Nanobody design review: an AIG2-like protein from Deferribacterales

A phenylalanine in a short helix near the C-terminus marks the site on this target, a gamma-glutamylcyclotransferase AIG2-like domain-containing protein from Deferribacterales. The site also takes in the loop preceding that helix and a stretch from earlier in the chain. All structures and binding outcomes here come from computation, and none is measured.

Target sequence: MIIFVYGTLMKGFSGHNEYLTGKEPEAKGYIKGELFHLPEGYPIAIENSVSEVYGEIYCVTEESLFRIREYEDIDEADPLYIEKAVKVYTDREVVQAAVFLASKRYEKQIREKGVPVLSGRWRDFIL

Starting nanobody: QVQLVETGGGLVQPGGSLRLSCAASGFSSNTLFIGWARQVPGKGLEWVSYILRSGTAQYQDSVKGRFTISRDNAKSTVYLQMNSLKPEDTAVYYCATLEKYPSSGSYELSWGQGTQVTVSS

Modelled complex:
């Protein structure tokens, strides 16, 4: 199972320590979209052609992905994040990966309450 | 709370320049950035540029190459040098900081009062 992460699941953050313990990223890359930092202290990406969102690719087990899905609350009746397969652009190739993205229902609220991460690089923004 | 006071707005012709200043009460390790957003007439608020606590400057695409943000730590002041101004840069420009509150873990914005920039032929 291939996932792309751009927030708290990246190496060096608490989500990585909890859900990707001891794993190294397979690659670095980006998806097309706009990145926002929410008042709650975590980022969310809106998928579109406007900009780039930078992150890390991981190969994970089905068990790990199940735990990550619970962490992202995607099974809620009205989830903030949705899981979608998207193209991730790396130095070497384009890879299909599962990514947790903003639900379309919440895009307006994210734009109103969130702070755009202009570089698309949440690590640089938060550290 | 960080207190912010903007100056330097005014009326300028297209192609002209202005320098905005934002005097801040202080910049701490809990201040993730200090920078500028603008309220364009008939549109919502949009972020223009900010300096991260690392010192790295970031810009929205429409101002890259024309605007330069800088910080003077001795004066607790942030500047926005605006060159090659266009009518679409007309807006109220607000200085802002993003603060982390360690007790709640929340991130909150602090805003200045705003300064009007008008670019008109």
């Amino acid at each position: 199972m291939i996932i792309f992460v751009y927030g708290t699941l990246m190496k060096g953050f608490s989500g990585h320590n909890e859900y990707l313990t001891g794993k190294e990223p397979e690659a670095k890359g980006y998806i097309k979209g706009e990145l926002f930092h929410l008042p709650e202290g975590y980022p969310i990406a809106i998928e579109n052609s406007v900009s780039e969102v930078y992150g890390e690719i991981y190969c994970v087990t089905e068990e790990s992905l199940f735990r990550i899905r619970e962490y992202e609350d995607i099974d809620e009746a009205d989830p903030l994040y949705i899981e979608k397969a998207v193209k991730v652009y790396t130095d070497r190739e384009v890879v299909q990966a599962a990514v947790f993205l903003a639900s379309k229902r919440y895009e307006k609220q994210i734009r109103e309450k969130g702070v755009p991460v202009l570089s698309g690089r949440w690590r640089d923004f938060i550290l | 709370q960080v207190q912010l006071v903007e100056t330097g707005g005014g009326l300028v012709q297209p192609g002209g320049s202005l320098r905005l200043s934002c005097a801040a009460s202080g910049f701490s390790s809990n201040t993730l950035f200090i920078g500028w957003a603008r309220q364009v007439p008939g549109k919502g608020l949009e972020w223009v540029s900010y300096i991260l606590r690392s010192g790295t400057a970031q810009y929205q695409d429409s101002v890259k190459g024309r605007f330069t943000i800088s910080r003077d730590n001795a004066k607790s002041t942030v500047y926005l040098q605006m060159n090659s101004l266009k009518p679409e840069d007309t807006a109220v420009y607000y200085c802002a900081t993003l603060e982390k509150y360690p007790s709640s873990g929340s991130y909150e914005l602090s805003w200045g009062q705003g300064t009007q920039v008008t670019v008109s032929s």

Numbering runs sequentially along each chain and follows no antibody scheme. Each mutant is made from the incumbent, the best nanobody so far.

The first mutant pairs S106I with Y107K in CDR3. S106 only grazes target P39, while Y107 lies against target H37, P39, G41 and I126 and shares a backbone hydrogen bond with P39. The mutant is a far poorer predicted binder. It cannot be placed reliably on the target. Losing the broad tyrosine ring is a plausible cause, though the edits are not separated.

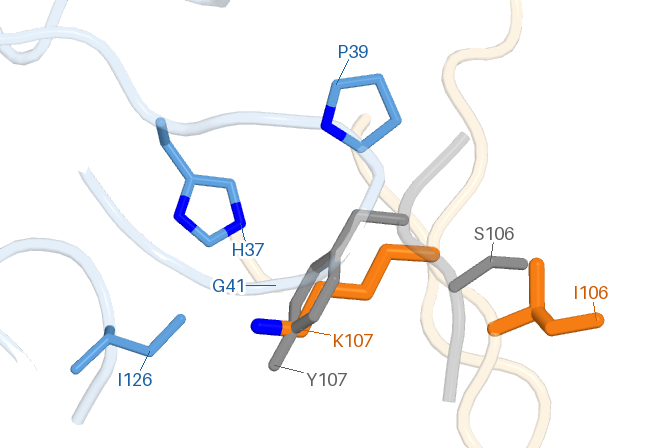
Y107K and S106I are laid onto the earlier pose, with old side chains gray, new ones orange and target H37, P39, G41 and I126 blue. Throughout, dashed lines are the polar contacts of just the one model drawn; a bond that most other predictions lack is treated as absent in the text.

L52F changes a CDR2 leucine that rests on the target's phenylalanine, F125. The edit is predicted to impair binding severely. No dependable pose emerges, perhaps because the larger, rigid ring lacks room beside the helix.

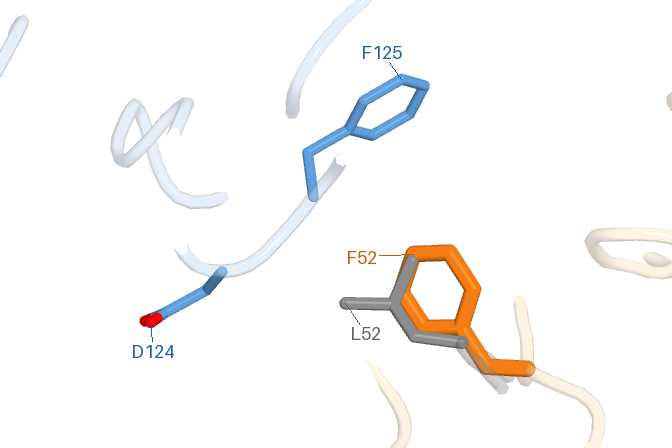
L52F is shown with target D124 and F125.

Y59H replaces a CDR2 tyrosine that just brushes target L118. This mutant underperforms in silico. Histidine makes the same faint contact, so the interface offers no clear explanation.

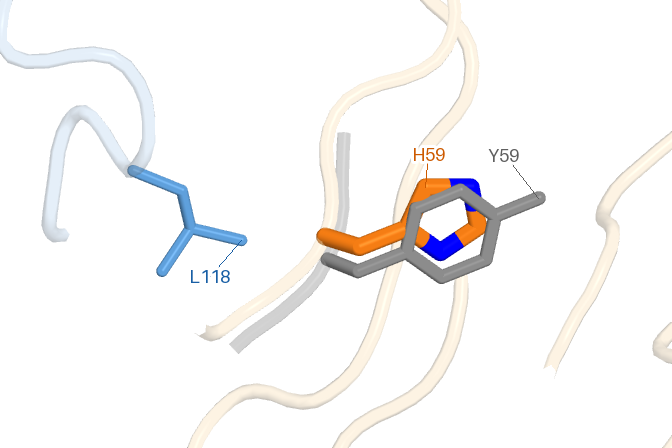
Y59H appears beside target L118.

In CDR3, L98E puts a carboxylate where leucine meets target V115 and F125. It is expected to reduce affinity sharply. The nanobody shifts, and the glutamate only skims target H37, V115 and F125. This largely nonpolar patch probably cannot repay the cost of stripping water from a charge.

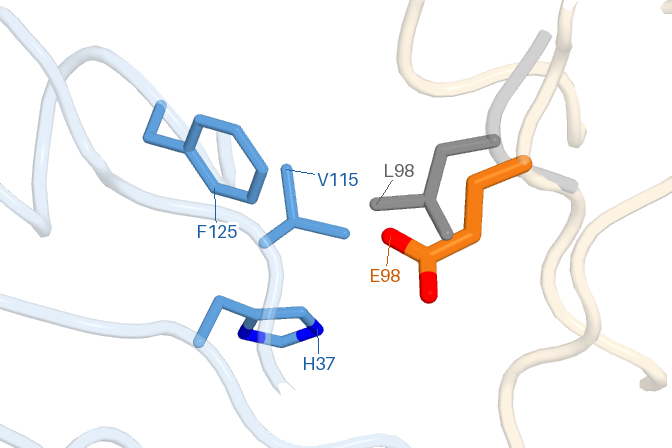
L98E is drawn with target H37, V115 and F125.

Y50M alters a CDR2 tyrosine that hydrogen-bonds to the backbone of target P116 and L118 and leans on L118 and F125. The result is a much poorer predicted binder. Its placement is uncertain, plausibly because methionine supplies neither a flat ring for packing nor a hydroxyl for the target backbone.

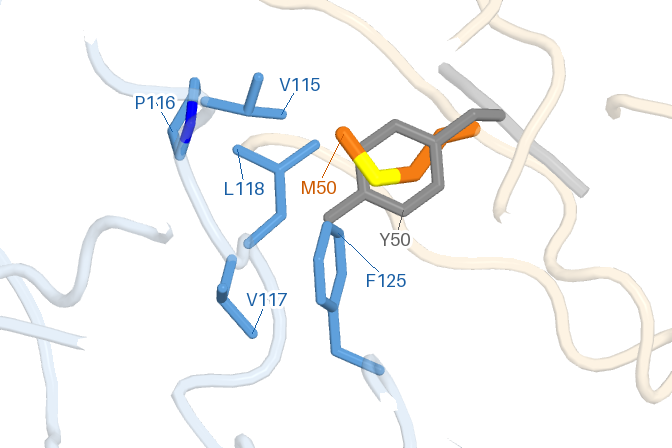
Y50M is shown with target V115, P116, V117, L118 and F125.

L109I moves the branch point of a CDR3 side chain that sits against target V115. Predicted binding is essentially unchanged, and the starting design remains the incumbent. Isoleucine keeps the contact, as might be expected from its similar size and hydrophobicity.

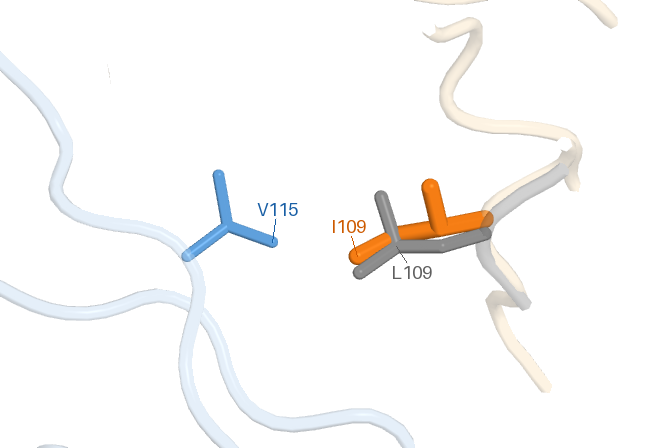
L109I appears next to target V115.

The next mutant combines S106L, at the serine grazing target P39, with L109V, at the leucine against target V115. It is a better predicted binder, and both edits carry forward. L106 now lies against target E40, while V109 hardly reaches V115. The added contact may outweigh the diminished one, but neither edit is tested alone.

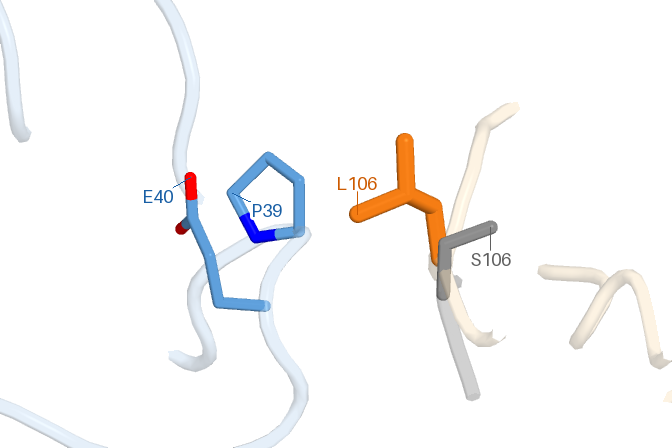
S106L is drawn with target P39 and E40.

Q58L replaces a CDR2 glutamine that, in the incumbent, rests on target L118. It is predicted to improve binding and is kept. Leucine covers both L118 and S119 of the target, and a moderately sized nonpolar side chain likely suits the target leucine better than an amide does.

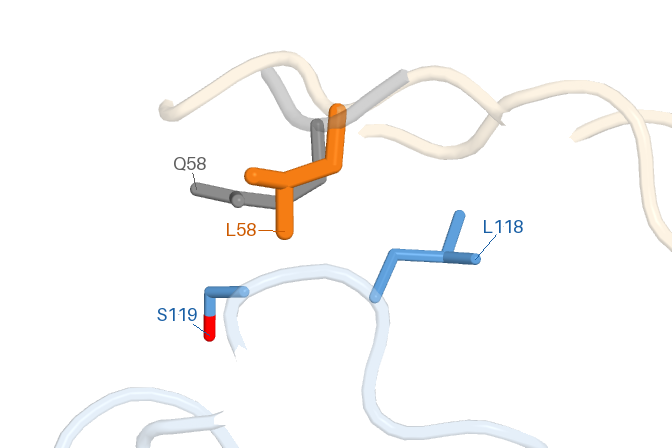
Q58L is shown with target L118 and S119.

L106Y enlarges a CDR3 leucine that by now only brushes target P39 and E40. The mutant performs about as well as the incumbent in silico, so leucine stays. Tyrosine makes fuller contact with both residues, which suggests that extra packing here is worth little in itself.

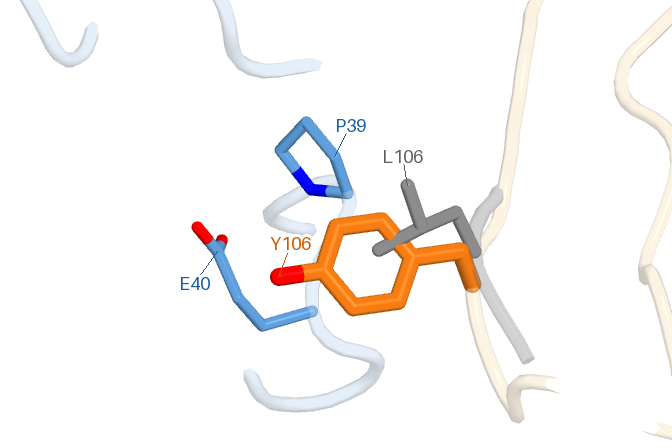
L106Y appears with target P39 and E40.

R53N and L106P come together. In CDR2, R53 hydrogen-bonds to the backbone of target I126 and L127, while L106 lightly touches target P39 and E40. The pair is expected to reduce affinity greatly. N53 finds no lasting partner, P106 sits on target P39, and binder L32 in CDR1 loses target I126. Asparagine may be too short to reach the target's terminus, or proline may distort CDR3, and either could account for the loss.

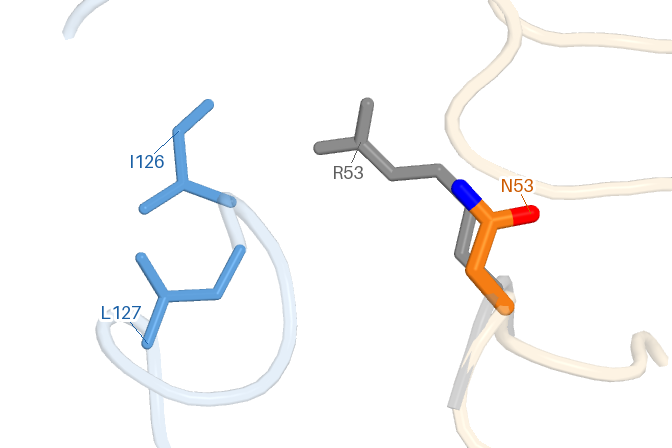
R53N is drawn with target I126 and L127.

Another mutant joins Y59F in CDR2 to V109Y in CDR3, where the old residues make only glancing contact with target L118 and V115, respectively. It underperforms badly in silico. F59 stays marginal, while Y109 presses on V115 and gains a hydrogen bond to the backbone of target K113. These added contacts do not explain the drop, which could stem from the missing hydroxyl at 59 or the bulk at 109.

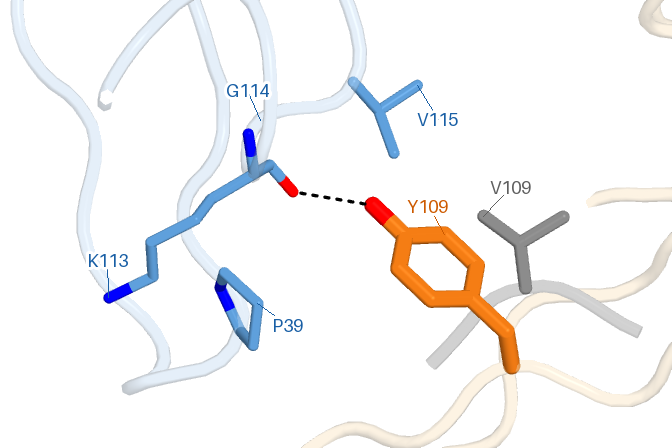
V109Y is shown with target P39, K113, G114 and V115.

F33L trims a CDR1 ring that spans target V115 and F125. The edit is expected to enhance affinity, and this mutant becomes the incumbent. Leucine gives up V115 but holds F125. A smaller hydrophobic group may let neighboring binder side chains settle more comfortably around the target ring.

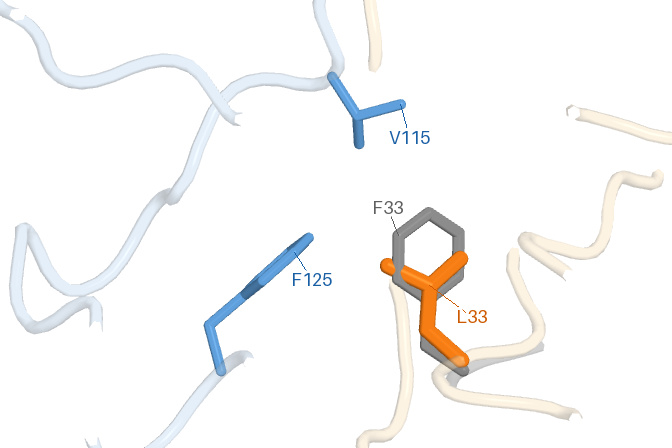
F33L appears with target V115 and F125.

L52V shortens the CDR2 leucine lying on target F125. Predicted binding holds roughly level, and the edit is not adopted. Valine leaves F125 and just reaches target D124. Taken with L52F, this suggests that the position tolerates lost contact more readily than added bulk.

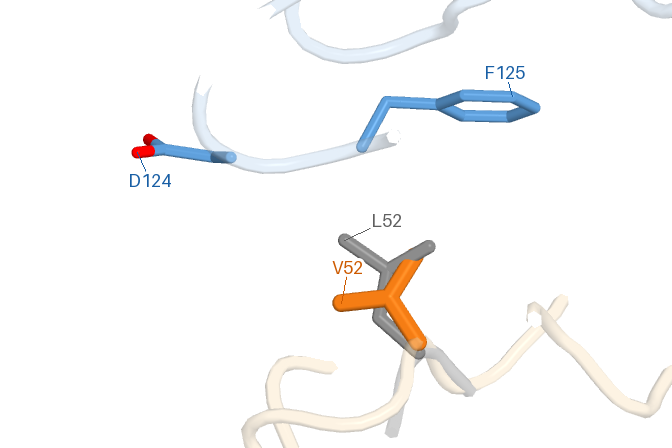
L52V is drawn with target D124 and F125.

Y107Q exchanges the CDR3 tyrosine that covers target H37, P39, G41 and I126. The mutant is a poorer predicted binder. Glutamine retains the packing and backbone hydrogen bond with P39 and adds a hydrogen bond to H37, but neither it nor binder L32 now rests on I126, and the G41 contact is gone. The new polar interaction apparently cannot replace the ring's broad surface.

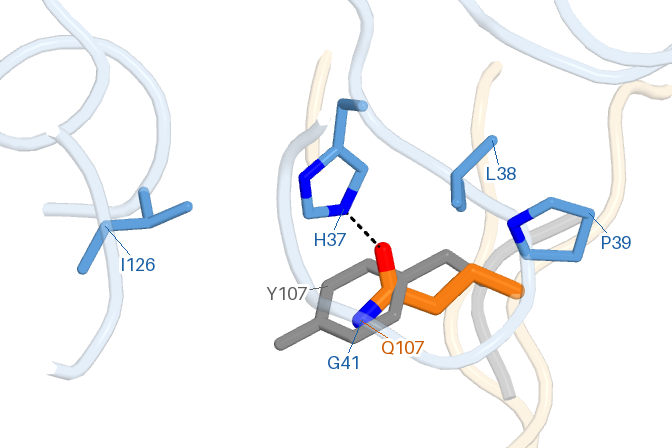
Y107Q is shown with target H37, L38, P39, G41 and I126.

L58W places an indole where the CDR2 leucine meets target L118 and S119. It is predicted to impair binding heavily. Tryptophan touches the same residues, so the contacts leave the cause open. Since leucine also beats glutamine here, the position may favor hydrophobicity only within a size limit.

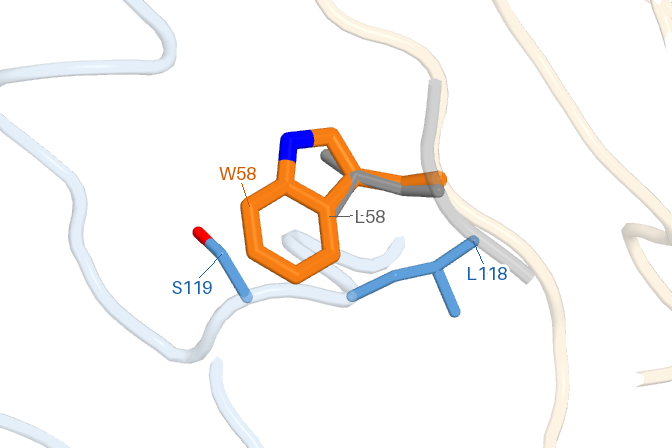
L58W appears beside target L118 and S119.

L33P swaps the CDR1 leucine on target F125 for proline. This mutant underperforms the incumbent by a wide margin in silico. Proline scarcely reaches F125, and the pose moves. Binder Y50, R53 and L98 pick up packing against target V115, L127 and I126, respectively, but Y50 no longer leans on target L118, and I126 loses both its contact with binder L32 and its hydrogen bond from R53. Proline's short reach and constrained backbone probably disturb how the loops sit around the helix.

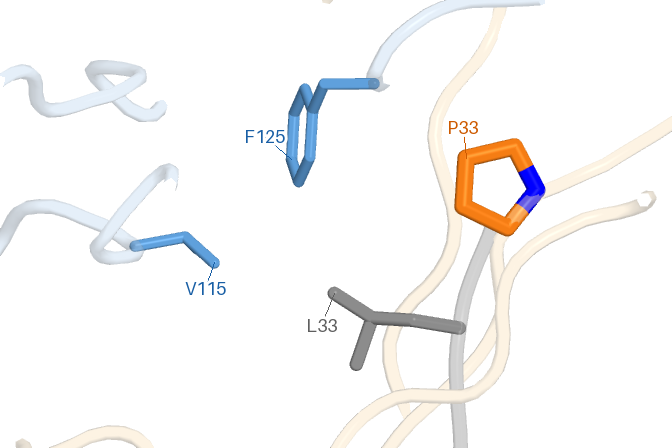
L33P is drawn with target V115 and F125.

The best design overall carries F33L, Q58L, S106L and L109V. It is a far better predicted binder than the starting nanobody, and its interface is modelled with confidence.

Final nanobody: QVQLVETGGGLVQPGGSLRLSCAASGFSSNTLLIGWARQVPGKGLEWVSYILRSGTALYQDSVKGRFTISRDNAKSTVYLQMNSLKPEDTAVYYCATLEKYPSSGLYEVSWGQGTQVTVSS

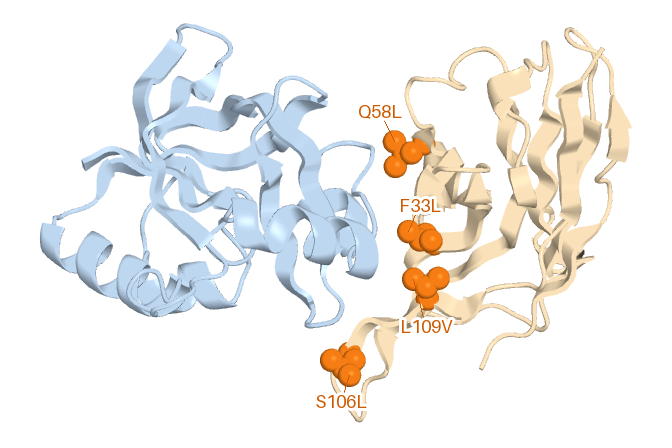
The whole final complex shows the target in pale blue and the binder in pale orange, with side chains that differ from the start as orange spheres.

The predictions favor a binder that surrounds target F125 with medium-sized aliphatic side chains, here leucines at 33, 52 and 98, with valine tolerated at 52. They favor tyrosine at binder position 50, where it both packs and hydrogen-bonds to the target loop, and at 107, where it bridges target H37, P39 and I126. Leucine is the best of the residues tried at 58, facing target L118. Binder L32 on target I126 and framework W47 on target V115 and P116 complete the packing, though neither is varied. Binder R53 is worth retaining for its hydrogen bonds to the target's terminal backbone, with the caution that its only replacement comes in a pair.

At the binder's periphery, the predictions accept leucine or tyrosine at 106 and a branched aliphatic residue at 109, and give no reason to change Y59. They disfavor a negative charge at 98, proline at 33, bulky aromatics at 52 or 58, and loss of the tyrosine at 50 or 107. Added contacts alone are a poor guide on this target, where predicted binding appears to depend more on well-sized nonpolar side chains that leave the existing hydrogen bonds to the target backbone intact.